The site on this GIY-YIG domain-containing protein posed a mixed chemical problem. Its strands and helices offered leucines, valines and tyrosines to pack against, but among them lay charged side chains and backbone groups that need polar partners once water is displaced. The binder was a 120-residue nanobody, numbered here sequentially along its chain, as is the target. Every structure below was modelled, and every verdict on binding is a prediction from the modelled interface, not a measurement.

Target: MYYLYVLKCADGTLYTGITMDLKKRVMEHNTSNVLGARYTRSRRPVYLVYSKEAGDESAAKSEEYRFKQLSRAAKLALLKLKK

Starting nanobody: QVQLQESGGGLVQPGGSLRLSCAASGSLFDVINMGWYRQTPGNQRELVATIHANGFKEYADSLKGRFTISRENAENTVYLQMNSLKPEDTAIYYCKYLTQDERGLVDEYWGQGTQVTVSS

At the start, the nanobody's CDR2 loop sat against target Y50, L79 and K80, while CDR3 reached from target Y47 and L48 to the helix carrying K23.

## Design 1: F56L

Replacing F56 in CDR2 with leucine was predicted to improve binding. The phenylalanine had packed against target Y50, and leucine kept that contact while adding K80, perhaps because a branched side chain fitted better there than a flat ring. Elsewhere, binder Y37 stopped packing on target E53, and binder E58 lost its salt bridge to target K52. F56L was carried forward.

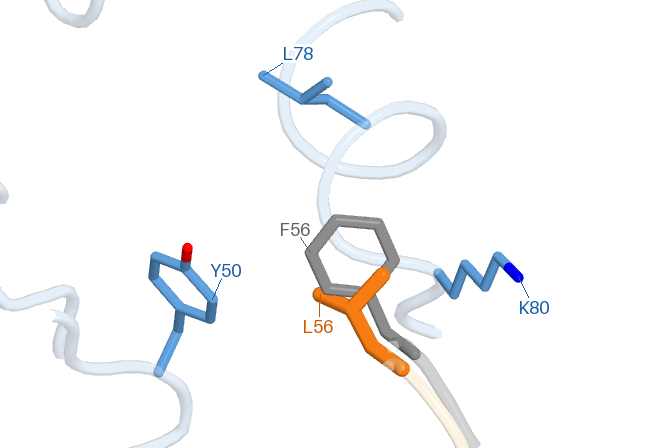
F56L beside target Y50, L78 and K80, with the old side chain gray, the new one orange and target residues blue. Here and below, any dashes link polar atoms that lie close in one sampled model; some don't hold up in repeat predictions, and the text doesn't count them.

## Design 2: Q100L

With Q100L in CDR3, the design underperformed badly in silico. Glutamine had packed against target Y47 and L48 and hydrogen-bonded to the L48 backbone. Leucine's side chain cannot make such a bond, a plausible reason why the variant could not be placed with confidence.

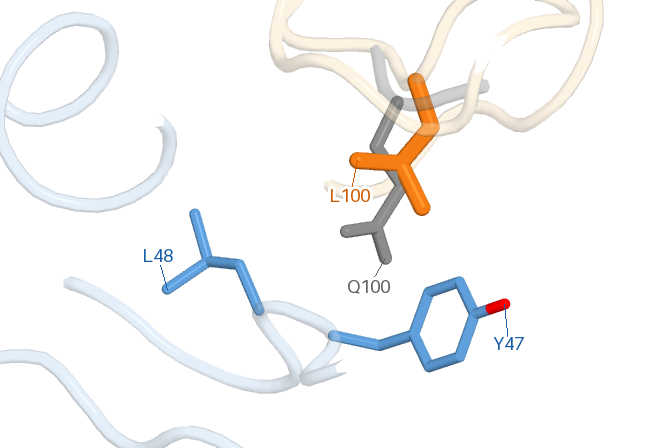
Q100L laid onto the earlier pose, with target Y47 and L48.

## Design 3: G104P and L105V

Together, the CDR3 replacements G104P and L105V were predicted to be strongly deleterious. G104 had only grazed target V26, N30, V46 and Y47, while L105 had packed against M27. No reliable pose emerged, so the effects of stiffening the loop and shortening the leucine could not be separated.

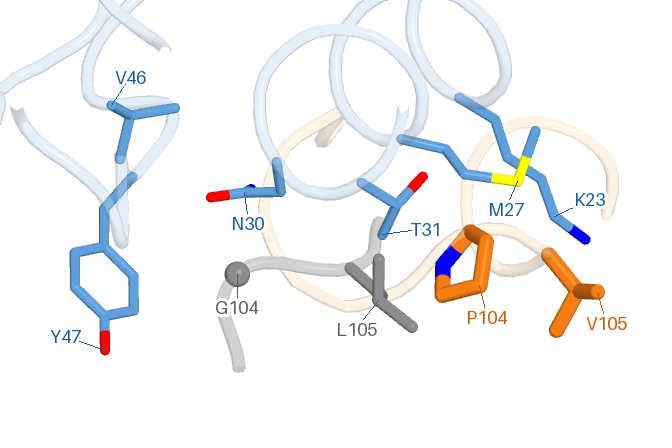
G104P and L105V laid onto the earlier pose, near target K23, M27, N30 and Y47.

## Design 4: F29G and G104P

Pairing F29G in CDR1 with G104P outperformed the best design so far in silico. Position 29 had no lasting target contact before or after. Proline, however, packed against target N30 and Y47, which glycine had merely brushed, although binder L105 lost its contact with target M27. The ring may have added surface and steadied the loop, but an indirect contribution from F29G could not be excluded. Both were kept.

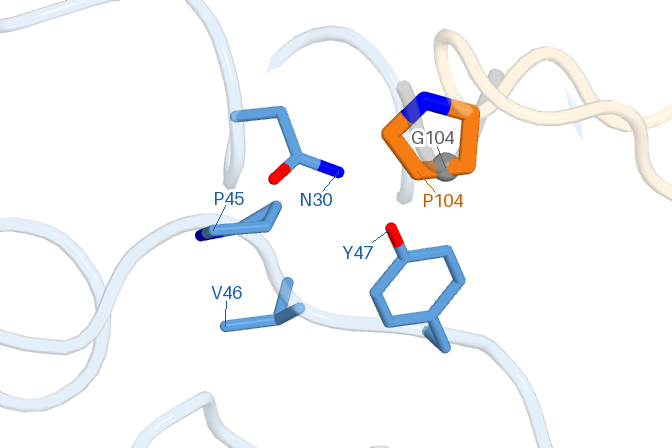
G104P among target N30, P45, V46 and Y47.

## Design 5: G55R and D107S

G55R in CDR2 and D107S in CDR3 were together predicted to impair binding severely. G55 had lightly touched target K80, and arginine found no steady partner. Serine gave up the salt bridge from D107 to target K23, a likely cost. Other contacts shifted too: binder P104 traded target Y47 for M27, and binder Q100 stopped packing on target L48.

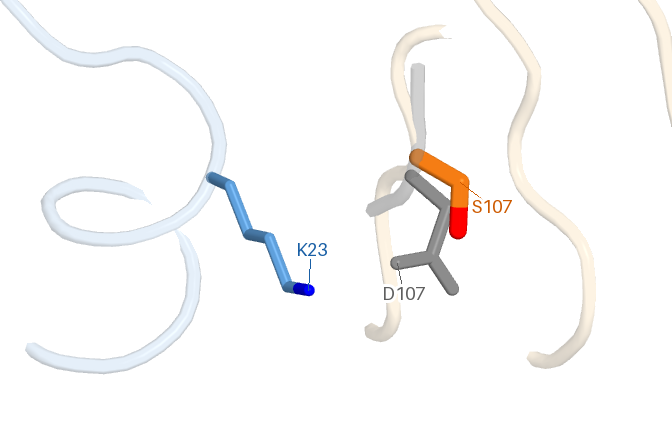
D107S beside target K23.

## Design 6: V106I

The CDR3 replacement V106I was predicted to be neutral. Isoleucine packed against target K23, V26 and L48, just as valine had, suggesting that this patch had room for an extra carbon but no use for it. Valine stayed.

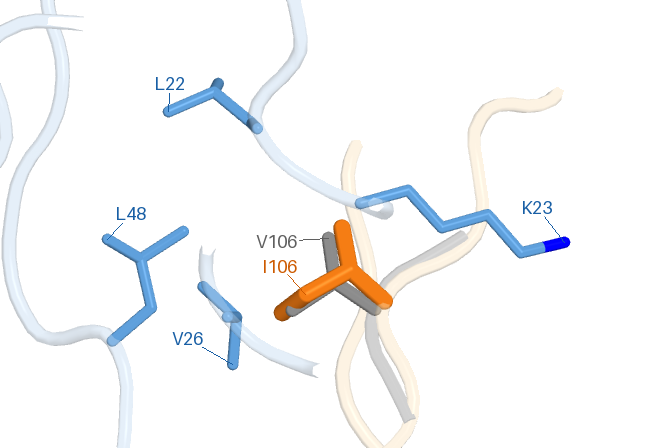
V106I among target L22, K23, V26 and L48.

## Design 7: H52F and N54D

The design carrying H52F and N54D in CDR2 was predicted to bind far more weakly. Binder H52 had packed against target Y50, while N54 had packed against K80 and hydrogen-bonded to the L79 backbone. Phenylalanine lacks histidine's polar nitrogens, and aspartate cannot donate a hydrogen bond as asparagine does. Either loss could have mattered, but the model gave no trustworthy pose to inspect.

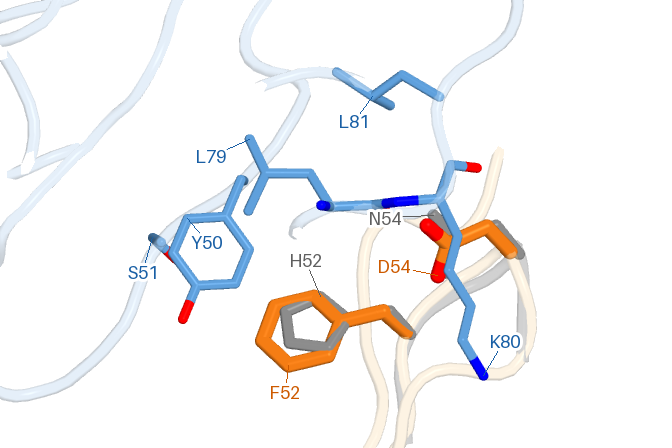
H52F and N54D laid onto the earlier pose, near target Y50, L79 and K80.

## Design 8: E58T

E58T, in CDR2, underperformed in silico. Glutamate had both packed against target Y50 and hydrogen-bonded to it, whereas threonine, probably too short to reach, made no steady contact. New hydrogen bonds from binder N33 and H52 to the backbone of target S51 and V49 did not make up the difference.

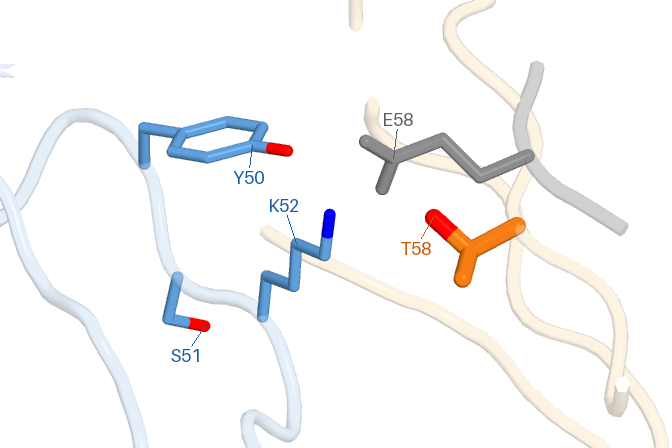
E58T near target Y50, S51 and K52.

## Design 9: N54W and L56Q

Combining N54W and L56Q in CDR2 was predicted to be highly deleterious. Tryptophan packed against target Y50, L79 and K80 but lost asparagine's hydrogen bond to the L79 backbone. Glutamine left Y50 and only skimmed L78, and binder E58 stopped packing on Y50 as well. The swap seemed to put polar and nonpolar groups where each was less useful.

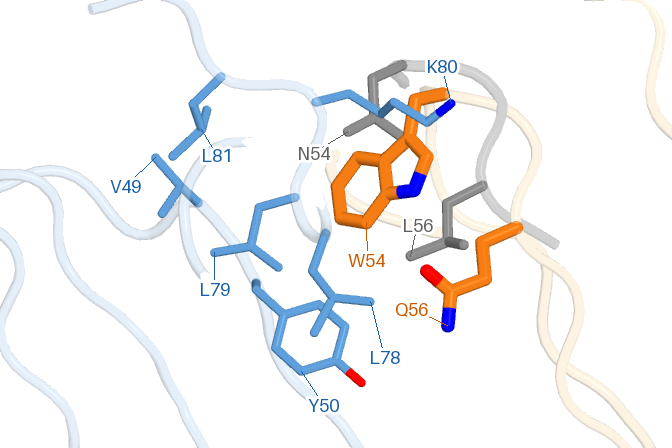
N54W and L56Q near target Y50, L78, L79 and K80.

## Design 10: P104S and V106G

A large loss of binding was predicted for P104S with V106G. Proline had rested against target N30 and Y47, and valine against K23, V26 and L48. Removing both probably left CDR3 more flexible and with less to pack, and no dependable pose was found.

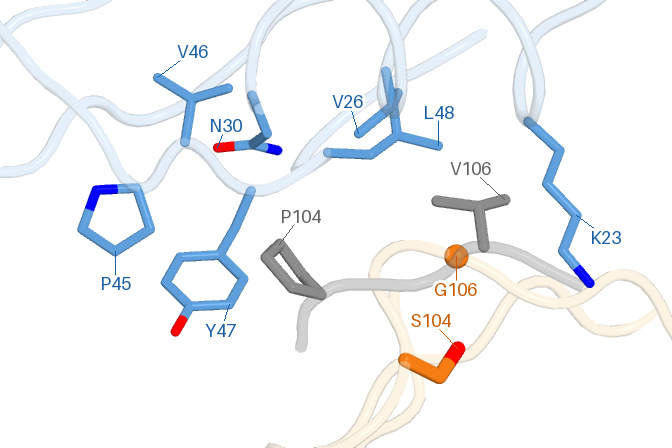
P104S and V106G near target K23, V26, N30, Y47 and L48.

## Design 11: N54F and P104G

N54F with P104G fell far short of the best design so far in silico. The pair removed the amide that bonded to the target L79 backbone and the ring that packed against target N30 and Y47. The complex could not be modelled confidently. Since earlier designs had docked with glycine at 104, suspicion fell partly on N54F, though it was not isolated.

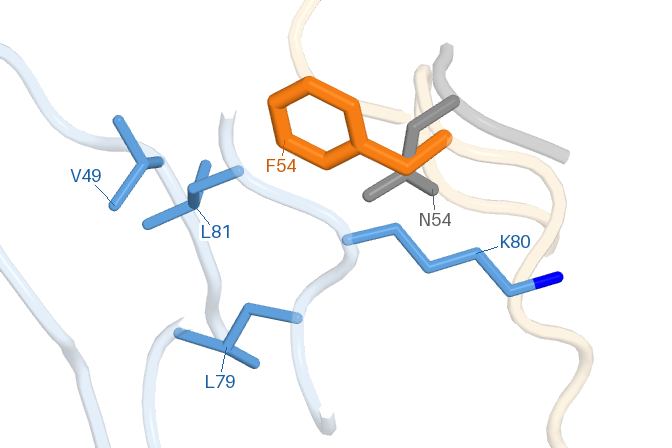
N54F near target V49, L79, K80 and L81.

## Design 12: E102K and L105V

With E102K and L105V in CDR3, the nanobody was predicted to bind more tightly. E102 had been making only slight contact with target Y47, whereas K102 hydrogen-bonded to it through its own backbone. That pointed to a shift in the loop more than to a role for lysine's charge. L105, by then packing against target K23, became a valine that hardly reached it.

Both replacements were carried forward. L105V and G104P, unfavorable together in design 3, now coexisted, so their effect apparently depended on the rest of the sequence.

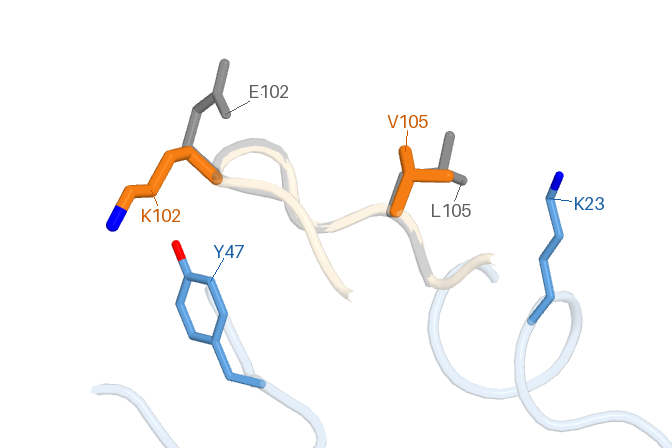
E102K and L105V with target K23 and Y47.

## Design 13: N54F and V105I

N54F in CDR2 plus V105I in CDR3 was predicted to impair binding sharply. In the best design so far, N54 hydrogen-bonded to the backbone of both target L79 and K80; phenylalanine only packed against them. Binder L56 also lost target Y50, though binder Y37 regained packing on target E53. Isoleucine, like valine, scarcely touched target K23, making position 54 the likelier cause.

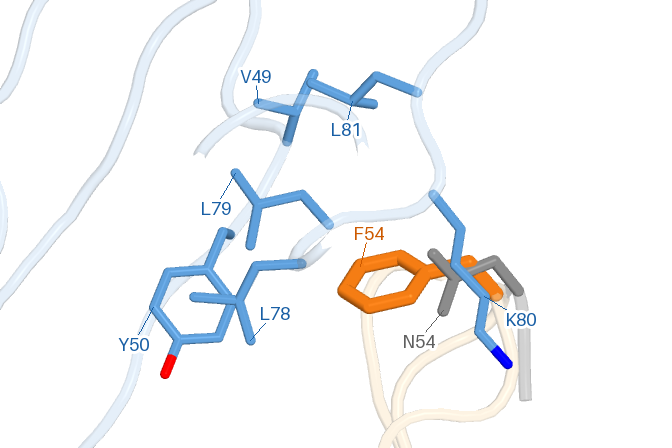
N54F near target Y50, L79, K80 and L81.

## Design 14: L56V and L98G

The design with L56V in CDR2 and L98G in CDR3 was predicted to bind more weakly. The shorter valine kept target L79 and K80 but no longer packed against Y50, and nearby binder N54 lost both hydrogen bonds to the target backbone. Glycine gave up L98's faint contacts with target L22, L48 and S51. Leucine's reach at 56 may have helped seat CDR2, though either replacement could have contributed.

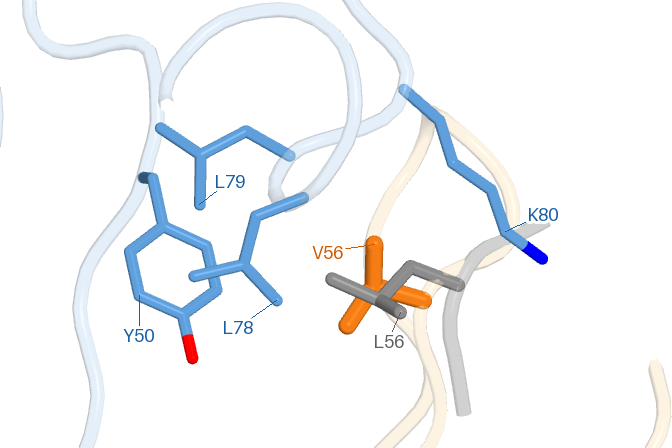
L56V near target Y50, L78, L79 and K80.

## Design 15: E58Y and D101N

E58Y in CDR2 with D101N in CDR3 underperformed by a wide margin in silico. Tyrosine preserved glutamate's hydrogen bond and packing with target Y50 and added K52, while position 101 lost only a glancing contact with target Y47. These local changes explained little. The trouble may have lain further off, as binder K102 and P104 lost their hold on target Y47, and binder N54 lost its bond to the target K80 backbone.

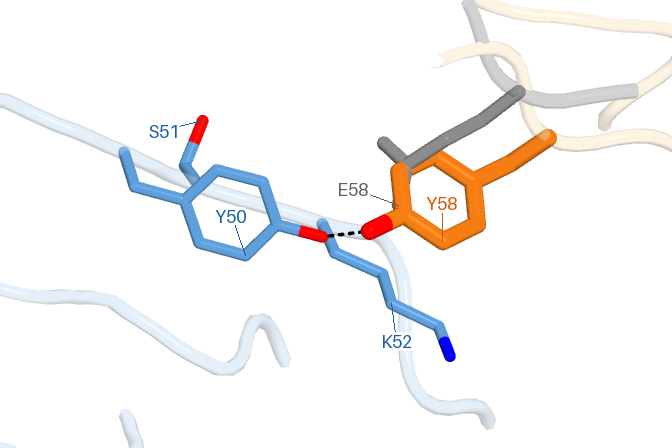
E58Y near target Y50, S51 and K52.

## Design 16: Q100M

Q100M in CDR3 was predicted to be severely deleterious. Methionine resembles glutamine in length and flexibility and might have packed against target Y47 and L48, but it lacks the amide. As with leucine, no convincing pose resulted, strengthening the inference that the hydrogen bond to the target L48 backbone mattered.

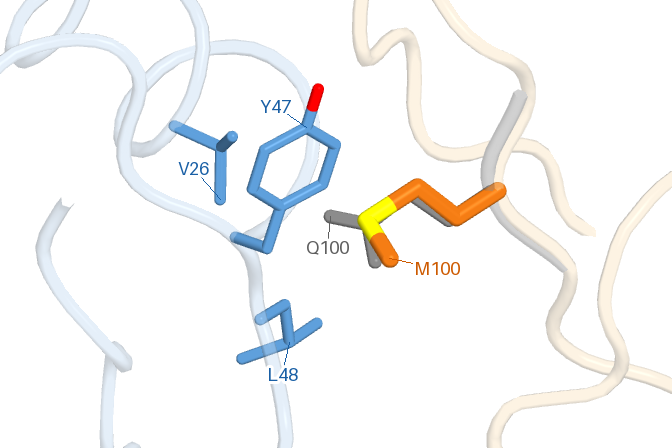
Q100M laid onto the earlier pose, with target V26, Y47 and L48.

## Design 17: P104V

On its own, P104V in CDR3 was predicted to impair binding greatly. Proline had packed against target N30 and Y47, and the valine variant could not be positioned reliably. Because valine offers similar nonpolar bulk, proline's ring shape or its restraint on the backbone was probably what counted.

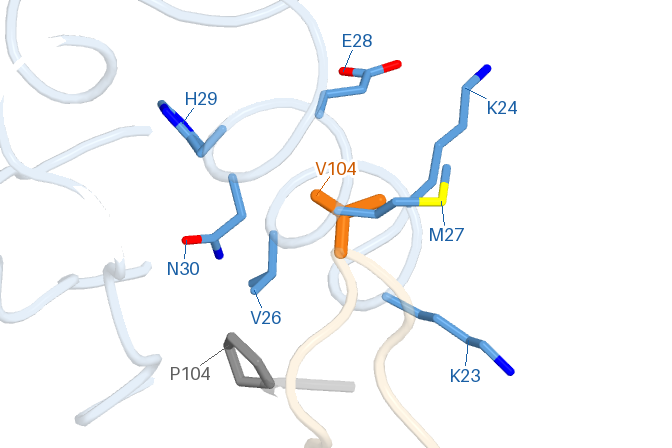
P104V laid onto the earlier pose, near target V26, M27 and N30.

## What this target wants

The best overall was design 12, carrying F29G, F56L, E102K, G104P and L105V. It far outperformed the starting nanobody in silico, with a confidently modelled interface.

Final nanobody: QVQLQESGGGLVQPGGSLRLSCAASGSLGDVINMGWYRQTPGNQRELVATIHANGLKEYADSLKGRFTISRENAENTVYLQMNSLKPEDTAIYYCKYLTQDKRPVVDEYWGQGTQVTVSS

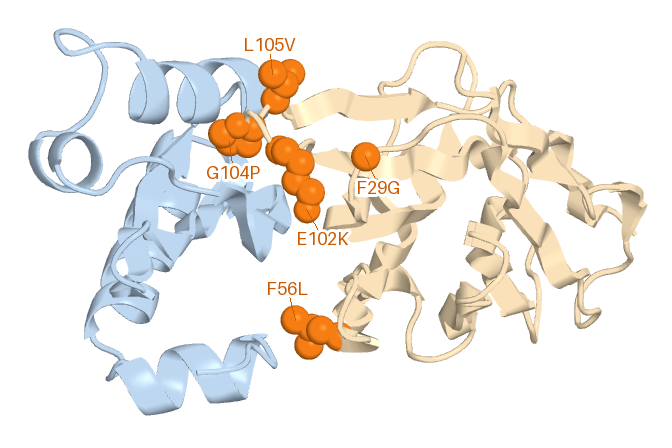
The final complex, with the target pale blue, the binder pale orange and side chains that differ from the start as orange spheres.

The predictions favored amides where the binder met target backbone: Q100 against target L48, and N54 against target L79 and K80. Every design replacing either fared much worse, although only Q100 was changed alone. Around target Y50, they favored leucine at binder position 56 and glutamate at 58, with binder H52 packing alongside.

In CDR3, the models preferred proline at 104 against target N30 and Y47, valine or isoleucine at 106 against target K23, V26 and L48, and, less certainly, aspartate at 107 to pair with K23. Lysine at 102 and valine at 105 were supported only as a pair. Binder I32, N33, Y37 and L47 completed the interface but were never varied.

The predictions argued against trading those amides for hydrophobic bulk, shortening side chains that reached target Y50, or removing the proline from CDR3 once the loop was built around it.